# Reviewing a minibinder against an Acidobacteriota nucleotidyltransferase family protein

The surface covered by this binder was a largely helical patch on a nucleotidyltransferase family protein from Acidobacteriota, where aromatic rings lay among charged side chains beside a short loop. The starting design, a 63-residue minibinder, met it with a four-stranded sheet. All structures and binding outcomes here were computed, with no laboratory measurement behind them.

Target sequence: MNEEKLTIDLLDGESAMQAIEKVGEMANSNQIKWALCGGIAMVIYGSPRLTKDVDIIASAKLPLPSSEIIGHLKQGGDHFKVETSRQTVSMDWILRNDEAKKFYQEALKDSVIFKGIPILTPEWLVILKYIAGRFKDQEDSVFLLSQKNLVSRQKIKELFIRVAGQDAWGAIKFGLQRWYDLADGETKKMIPI

Starting binder: DEIIKLFIEMLDSGELISVKFFDDGDDDFRVEIIFVKGDKVYVFFFTDDNEINFWVYDEDDID

The two are predicted to dock like this:
């Protein structure tokens, strides 16, 4: 007789690390550059936000049998699951072949090592989240920007210009300034319509 | 009320330089709209909850 219970399907740290090590070994063996991003990267940088999946950006497709791929990501890449000793971990292996491709390539190039694992820098996370344009990306970015000595705003400018040029920076810098002001606690009063 | 009046003024007399949607894949309305008028830059952020956030910058102050 099955026991009825309420279960929250959350990713624990040990399972995440086991899954990351498995896919990382395969990627490294095939000379594929990769780095953690998304919710797991936010947790590593101190966000209290919970995550269900491991998100990875990469330079090439992970060479998995087609039978192991559960789905395809809208902007490129694959969704699959990795078995670990404690749970099955959902993985997004993200390839970008759209207009953001150059930004993702540069973010990978600049990735840093955290406890042996490549991860996107906080500056690149903010840039990519601004390009993605989801409201949760604004919330994540404001969190990163609010952390003392974590994100260099000057570096964000330099990196954006490096990829897209001065004119593109001129087009988006005021939107980023709004995020900086939110992070600094300088929010204008909301007025109901 | 004052922010809405300013937005209508910007629609009439400002130079629109940016419209950006913040979309989570639902039908919620979240949009950032940016105008230039004179040496000022006006940034509006609208949400479905009838909330309007507003920022003003001097154009020369933002590198």
């Amino acid at each position: 007789m099955n026991e009825e219970k309420l279960t929250i399907d959350l990713l624990d740290g040990e399972s995440a690390m086991q899954a990351i090590e498995k896919v990382g070994e395969m990627a490294n063996s095939n000379q594929i550059k990769w780095a953690l991003c998304g919710g797991i990267a936010m947790v590593i940088y101190g966000s209290p936000r919970l995550t269900k999946d491991v998100d990875i950006i990469a330079s090439a497709k992970l060479p998995l049998p087609s039978s192991e791929i559960i789905g395809h990501l809208k902007q490129g890449g694959d969704h699959f699951k990795v078995e670990t000793s404690r749970q099955t971990v959902s993985m997004d292996w993200i390839l970008r072949n759209d207009e953001a491709k150059k930004f993702y390539q540069e973010a990978l190039k600049d990735s840093v090592i955290f406890k042996g694992i490549p991860i996107l820098t906080p500056e690149w996370l903010v840039i990519l989240k601004y390009i993605a344009g989801r409201f949760k990306d604004q919330e994540d970015s404001v969190f990163l920007l609010s952390q003392k000595n974590l994100v260099s705003r000057q570096k964000i400018k330099e990196l954006f210009i490096r990829v897209a040029g001065q004119d593109a920076w001129g087009a988006i810098k005021f939107g980023l300034q709004r995020w900086y002001d939110l992070a600094d606690g300088e929010t204008k009063k909301m007025i109901p319509i | 009320d004052e922010i809405i009046k300013l937005f209508i003024e910007m629609l009439d007399s400002g130079e629109l330089i940016s419209v950006k949607f913040f979309d989570d894949g639902d039908d919620d309305f979240r949009v950032e709209i940016i105008f230039v008028k004179g040496d000022k830059v006006y940034v509006f952020f609208f949400t479905d909850d009838n909330e309007i956030n507003f920022w003003v910058y001097d154009e020369d102050d933002i590198d």

Each round made swaps in the template, meaning the best design up to that point, and was compared with it.

## The sheet face and the binder's tail

In round 1, the predicted binding call for D23M and E32L was a large loss. In the template, Asp23 made a backbone-to-backbone hydrogen bond with target Gly133, while Glu32 hydrogen-bonded to target Tyr130 and formed a salt bridge with target Arg178. The variant could not be placed reliably. Methionine can still make a backbone bond but leucine cannot replace a carboxylate, so E32L was the likelier cause.

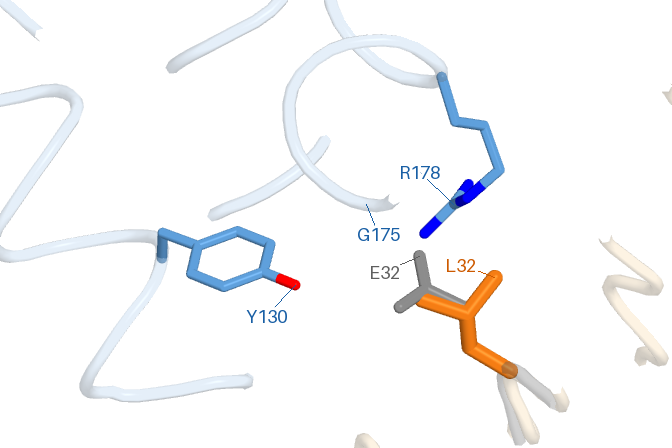
E32L overlaid on the template's pose near target Tyr130 and Arg178, with the old side chain gray, the new one orange and target residues blue. Here and below, any dashes link polar atoms that lie close in one sampled model; the text counts only contacts that most of the models share.

Round 2's I3P and I62V likely made the binder neither tighter nor looser in the prediction, and were not kept. Binder Val62 reproduced the isoleucine's backbone bond to target Lys173 and its packing against Lys173, Phe174 and Gln177, suggesting that the extra carbon was dispensable. Binder Ile3 had only grazed target Lys189 and Ile191, and proline made no lasting contact. Binder Tyr57 picked up target Phe174.

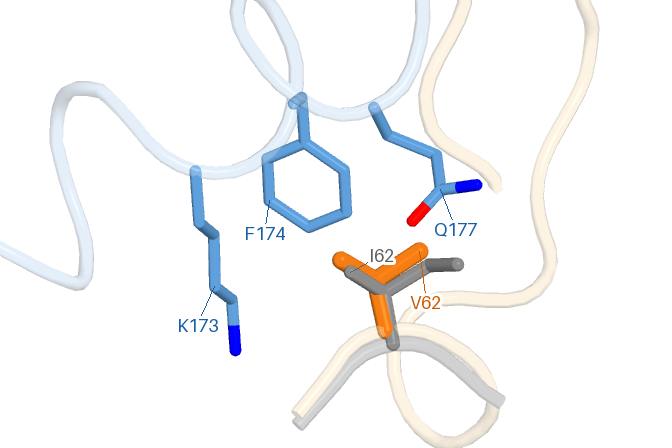
I62V beside target Lys173, Phe174 and Gln177.

Following K20Y, D24G, F45I and N50D in round 3, the target was predicted to be bound far worse than by the template. Binder Lys20 and Asp24 had rested on target Tyr130 and Phe135 respectively, each hydrogen-bonding to its partner's backbone. Binder Phe45 had lain against target Phe135 and Arg178, while Asn50 had no regular partner. No dependable complex emerged, and the blame could not be divided.

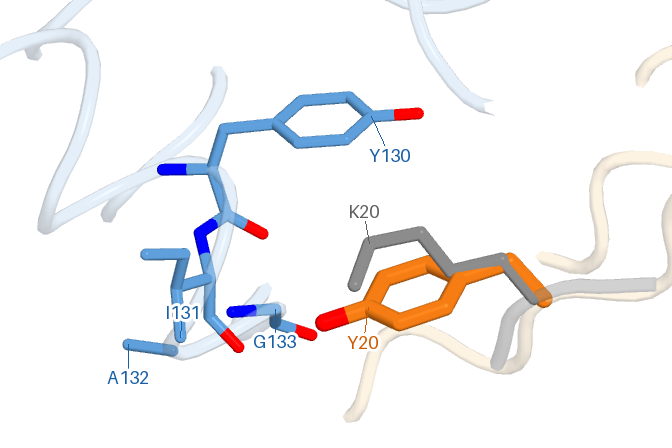
K20Y overlaid on the template's pose, with target Tyr130, Ile131 and Gly133.

When E32F and N50G were introduced in round 4, the modelled complex was much weaker and its geometry uncertain. Since binder Asn50 lay outside the contacts, suspicion again fell on Glu32. Phenylalanine, like leucine, offered no substitute for its hydrogen bond to target Tyr130 or its charge pairing with Arg178.

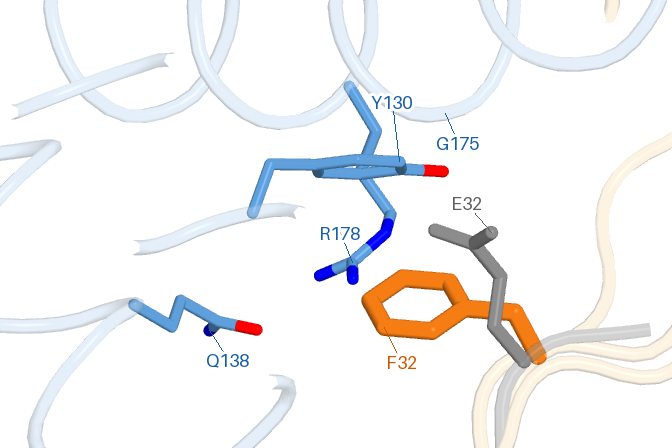
E32F overlaid on the template's pose, with target Tyr130, Gln138 and Arg178.

With I3P, I33V, F45I and N50G, the round 5 binder was predicted to grip the target worse, and its placement was unsure. Of the replaced residues, only Phe45 had made substantial contact, against target Phe135 and Arg178. Losing that ring may have mattered, although glycine could also have loosened the binder's fourth strand.

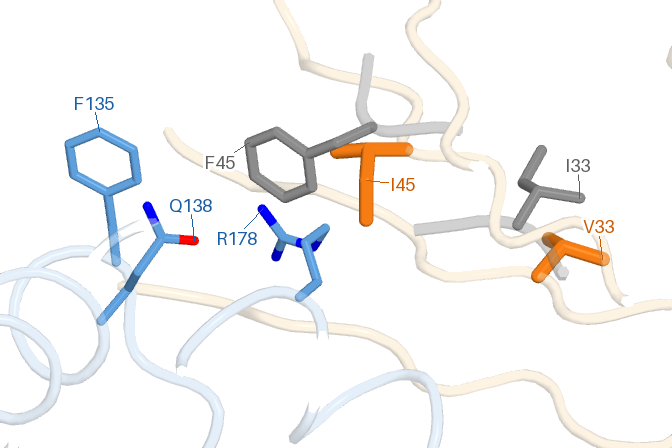
F45I and I33V, with target Phe135, Gln138 and Arg178.

## The first and fourth strands

The computed call for K20L and F22M in round 6 was a large loss. Both sat on the binder's first strand, where Lys20 had bonded to the backbone of target Tyr130 and Phe22 had nestled against target Gly133, Arg134 and Trp179. The variant had no trustworthy placement. Removing either the hydrogen-bond donor or the flat ring could have been responsible.

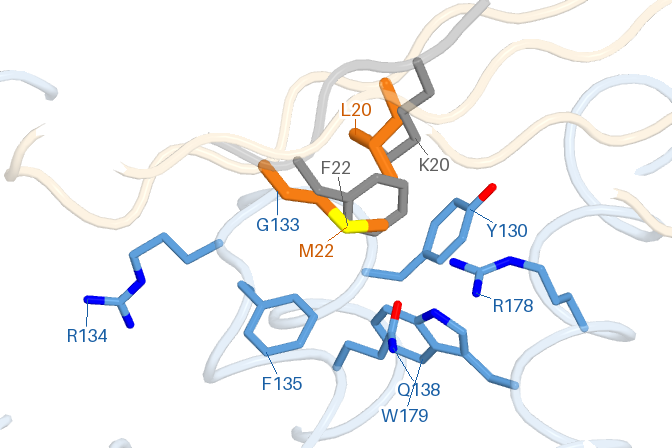
F22M and K20L near target Tyr130, Gly133, Arg134 and Trp179.

Round 7's D1G, F45L, I52A and Y57R were predicted to make a looser binder, with no clear docking position. Binder Asp1 and Ile52 had made no stable contact, but Tyr57 had leaned on target Gln177 and hydrogen-bonded to Asp181 and the backbone of Arg178. Arginine might seem a natural partner for that aspartate, yet no benefit showed in a variant that also lacked the binder's Phe45 ring.

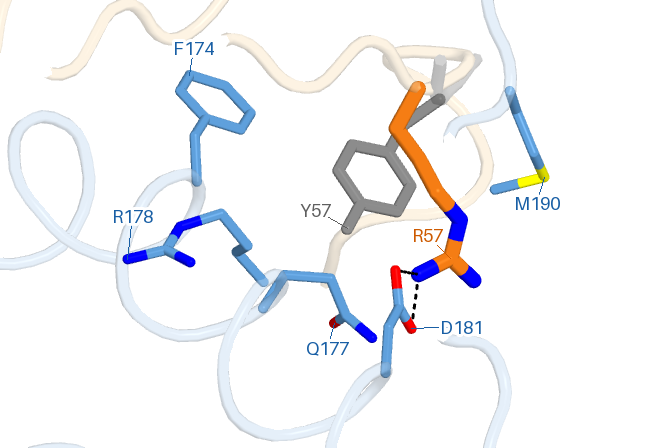
Y57R near target Gln177, Arg178 and Asp181.

After K20L and Y57G in round 8, the target was expected to be held far less well. The swaps removed the amine that reached target Tyr130 and the phenol that reached Gln177, Arg178 and Asp181. Stripping polar anchors from separate strands plausibly explained why no convincing complex was found.

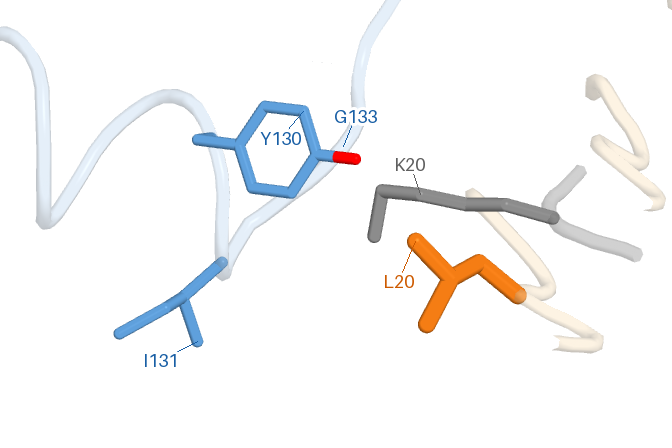
K20L near target Tyr130, Ile131 and Gly133.

When round 9 brought in K20F and V43L, the predicted complex was far weaker and poorly defined. Binder Val43, on the third strand, had only brushed target Phe174 and Arg178. Leucine may have crowded that spot, but the simpler reading was that phenylalanine could not donate lysine's hydrogen bond to target Tyr130.

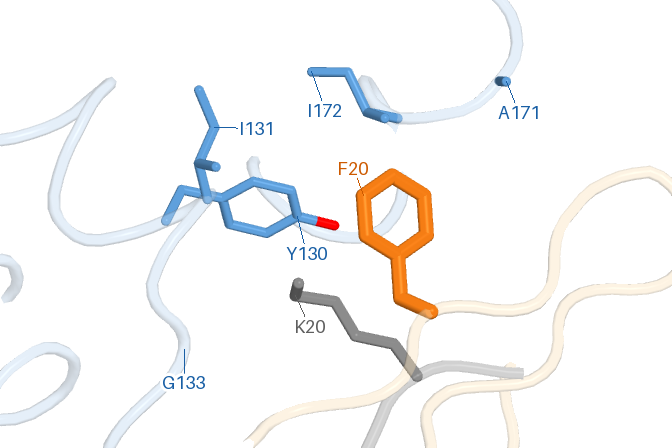
K20F near target Tyr130, Ile131 and Ala171.

With K20Y and E51M in round 10, the binder's computed grip was much worse, and it found no reliable seat. Binder Glu51 had no steady partner, which pointed again to Lys20. Tyrosine can donate a hydrogen bond, but its rigid ring probably could not approach the backbone of target Tyr130 as a flexible lysine did.

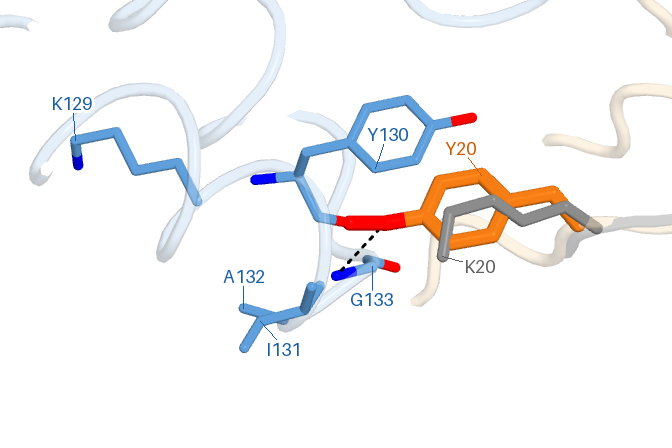
K20Y near target Lys129, Tyr130 and Ile131.

In round 11, the predicted call for I52F, Y57N, E59K and D63A was a large loss, with the binding mode unresolved. Binder Ile52 had no settled contact, Glu59 had skimmed target Phe174, and Asp63 had bonded through its backbone to target Lys157 and Trp169. Asparagine was probably too short to replace binder Tyr57 at target Asp181. Removing acids from a tail near target lysines may have added to the cost.

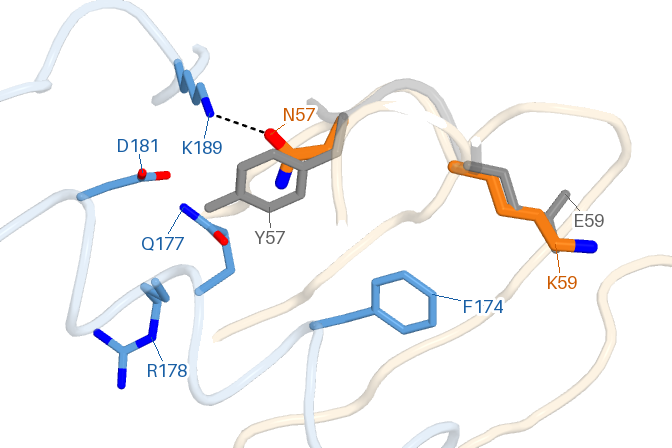
Y57N and E59K near target Phe174, Gln177, Asp181 and Lys189.

Round 12's D23S, F54A, V56E and I62V were predicted to make a far tighter binder, which became the template. Binder Ser23 kept the backbone bond to target Gly133, and Val62 kept its predecessor's contacts. On the fourth strand, Phe54 had scarcely reached target Lys188 and Val56 had no consistent partner. Now Ala54 and Glu56 bonded backbone to backbone with target Ile191 and Lys189 respectively, and both packed against Ile191.

This suggested that the target's C-terminal segment had paired along the sheet's edge, perhaps given room by the smaller alanine, though no swap was isolated. Elsewhere some packing was lost, including that of binder Phe45 on target Phe135.

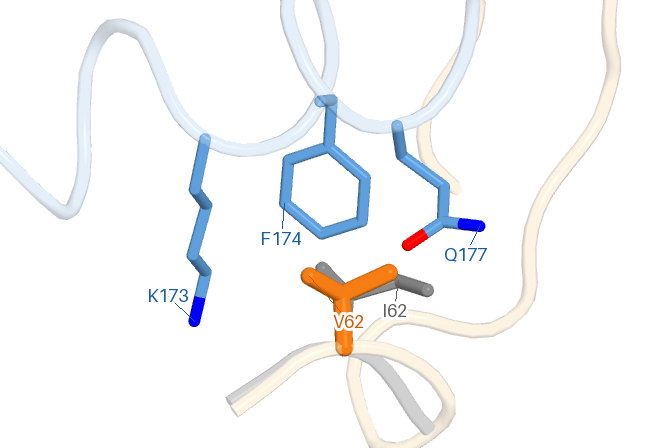
I62V with target Lys173, Phe174 and Gln177.

## The binder's helix and the middle strands

Following E2R and R30Y in round 13, the target was predicted to be bound better, and both swaps were carried forward. In the binder's helix, Glu2 had been idle, whereas Arg2 hydrogen-bonded to the backbone of target Pro192. On the second strand, Tyr30 kept Arg30's packing against target Phe135 and added Gln138. An aromatic neighbour plausibly suited that phenylalanine, but either swap could have supplied the gain.

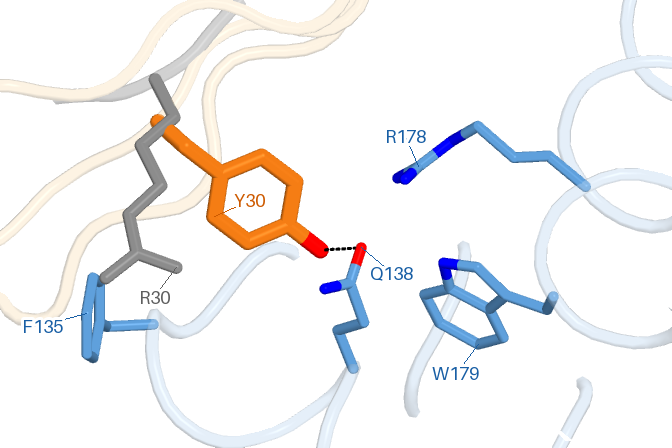
R30Y near target Phe135, Gln138 and Arg178.

When I3P and D28E were introduced in round 14, the modelled complex was tighter, and the variant became the template. Binder Pro3 lightly touched target Ile191 and Ile193, as isoleucine had, along with Pro192. Binder Glu28, in a loop, lay on target Phe135 just as aspartate had. Binder Lys20 gained a bond to the backbone of target Ile131, but the swapped residues' own contacts did not explain the improvement.

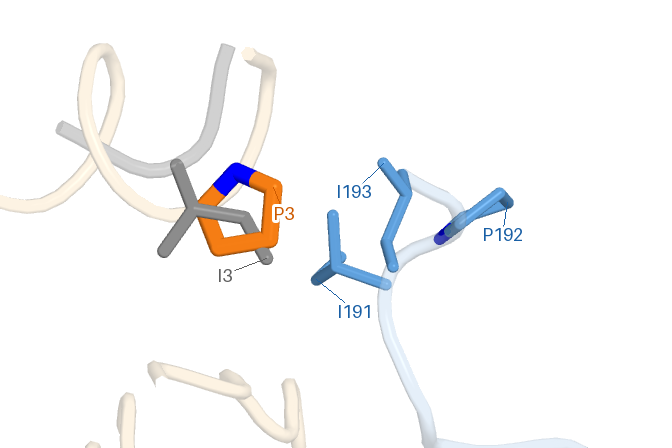
I3P beside target Ile191, Pro192 and Ile193.

With K20W and V43W in round 15, the binder was computed to grip far worse and could not be docked with confidence. Binder Lys20 had been bonding to the backbones of target Tyr130 and Ile131, and Val43 had sat against target Phe174 and Arg178. Bulky indoles probably fitted poorly at one or both sites.

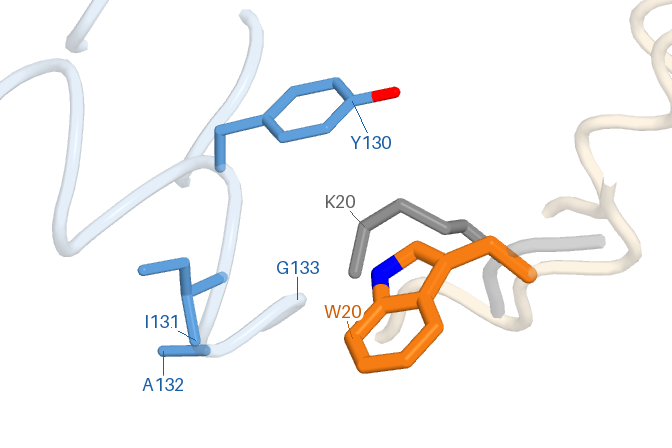
K20W overlaid on the template's pose, with target Tyr130, Ile131 and Gly133.

The predicted call for F21L and F45I in round 16 was a gain, and both were kept. Binder position 21 remained in marginal contact with target Gly133. Binder Phe45 had packed against target Gln138 and Arg178, and Ile45 retained only Arg178, while binder Tyr30 moved its hydrogen bond from the backbone of Gln138 to its side chain. F45I had appeared in losing variants in rounds 3 and 5. Its companions may have been at fault there, or the ring may have become dispensable once it no longer covered target Phe135.

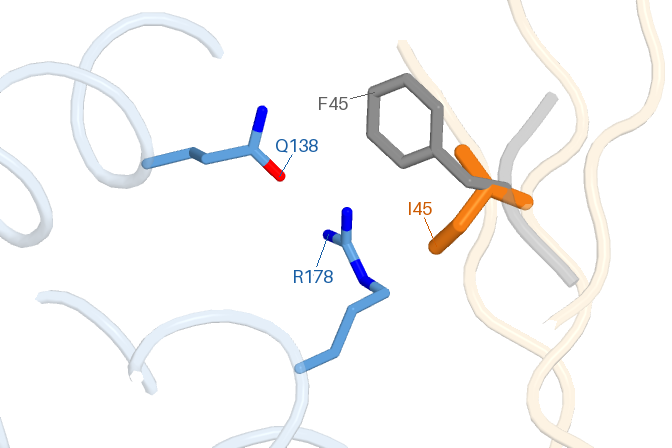
F45I beside target Gln138 and Arg178.

Round 17's R2W and D24W made a much looser binder in the prediction, so the template stood. Binder Arg2 had packed against target Ile191, whereas Trp2 only grazed that segment. Binder Trp24 lay on target Phe135 but lacked aspartate's bond to its backbone and its contact with Arg134. A new backbone bond from binder Ser23 to target Phe135 apparently did not compensate.

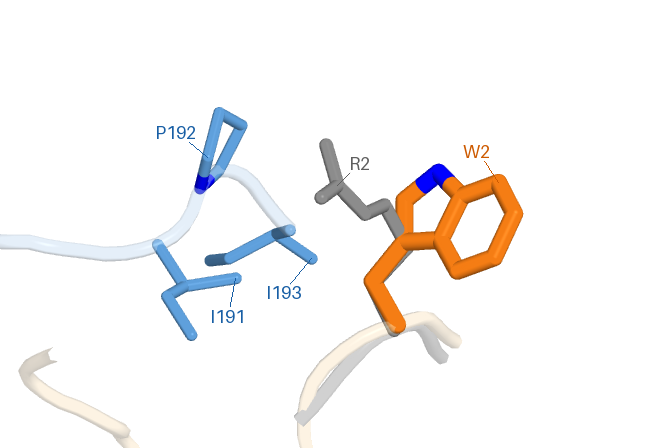
R2W near target Ile191, Pro192 and Ile193.

## The whole interface

The best design came from round 16 and carried E2R, I3P, F21L, D23S, D28E, R30Y, F45I, F54A, V56E and I62V. It was predicted to bind far better than the start, through a confidently modelled interface.

Final binder: DRPIKLFIEMLDSGELISVKLFSDGDDEFYVEIIFVKGDKVYVFIFTDDNEINAWEYDEDDVD

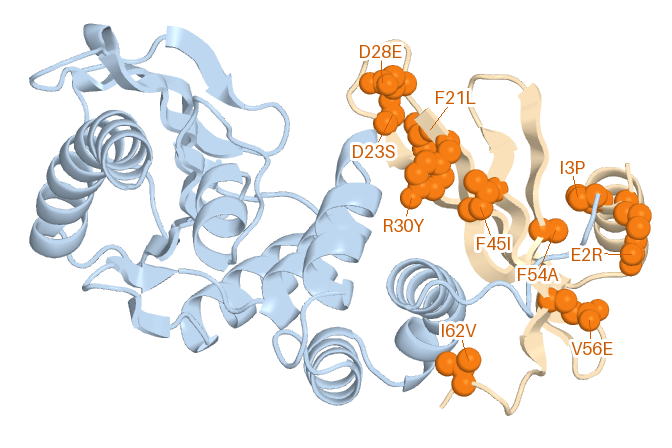
The final complex, with the target pale blue, the binder pale orange and side chains that differ from the start as orange spheres.

The predictions favored a binder that satisfied the target's exposed backbone. Binder Ala54 and Glu56 paired with target Ile191 and Lys189, binder Ser23 with target Gly133, and a small, polar Asp24 with target Phe135. They also favored a flexible donor, binder Lys20, at target Tyr130 and Ile131, a carboxylate, binder Glu32, at Tyr130, and binder Tyr30 and Tyr57, which combined packing with hydrogen bonds to target Gln138 and Asp181.

Around those anchors, the preferred models set binder Phe22 against target Trp179 and binder Trp55 against target Arg178, Lys189 and Met190. Compact branched side chains sufficed elsewhere, with binder Val41, Val43 and Val62 on target Phe174 and binder Ile45 on target Arg178.

The predictions disfavored binders with leucine or an aromatic at position 20, a hydrophobe at 32, a replacement for Tyr57, or added tryptophans at 2, 24 or 43. Every such swap came with others, so the repeated losses at positions 20, 32 and 57 were the firmest guide to what to avoid.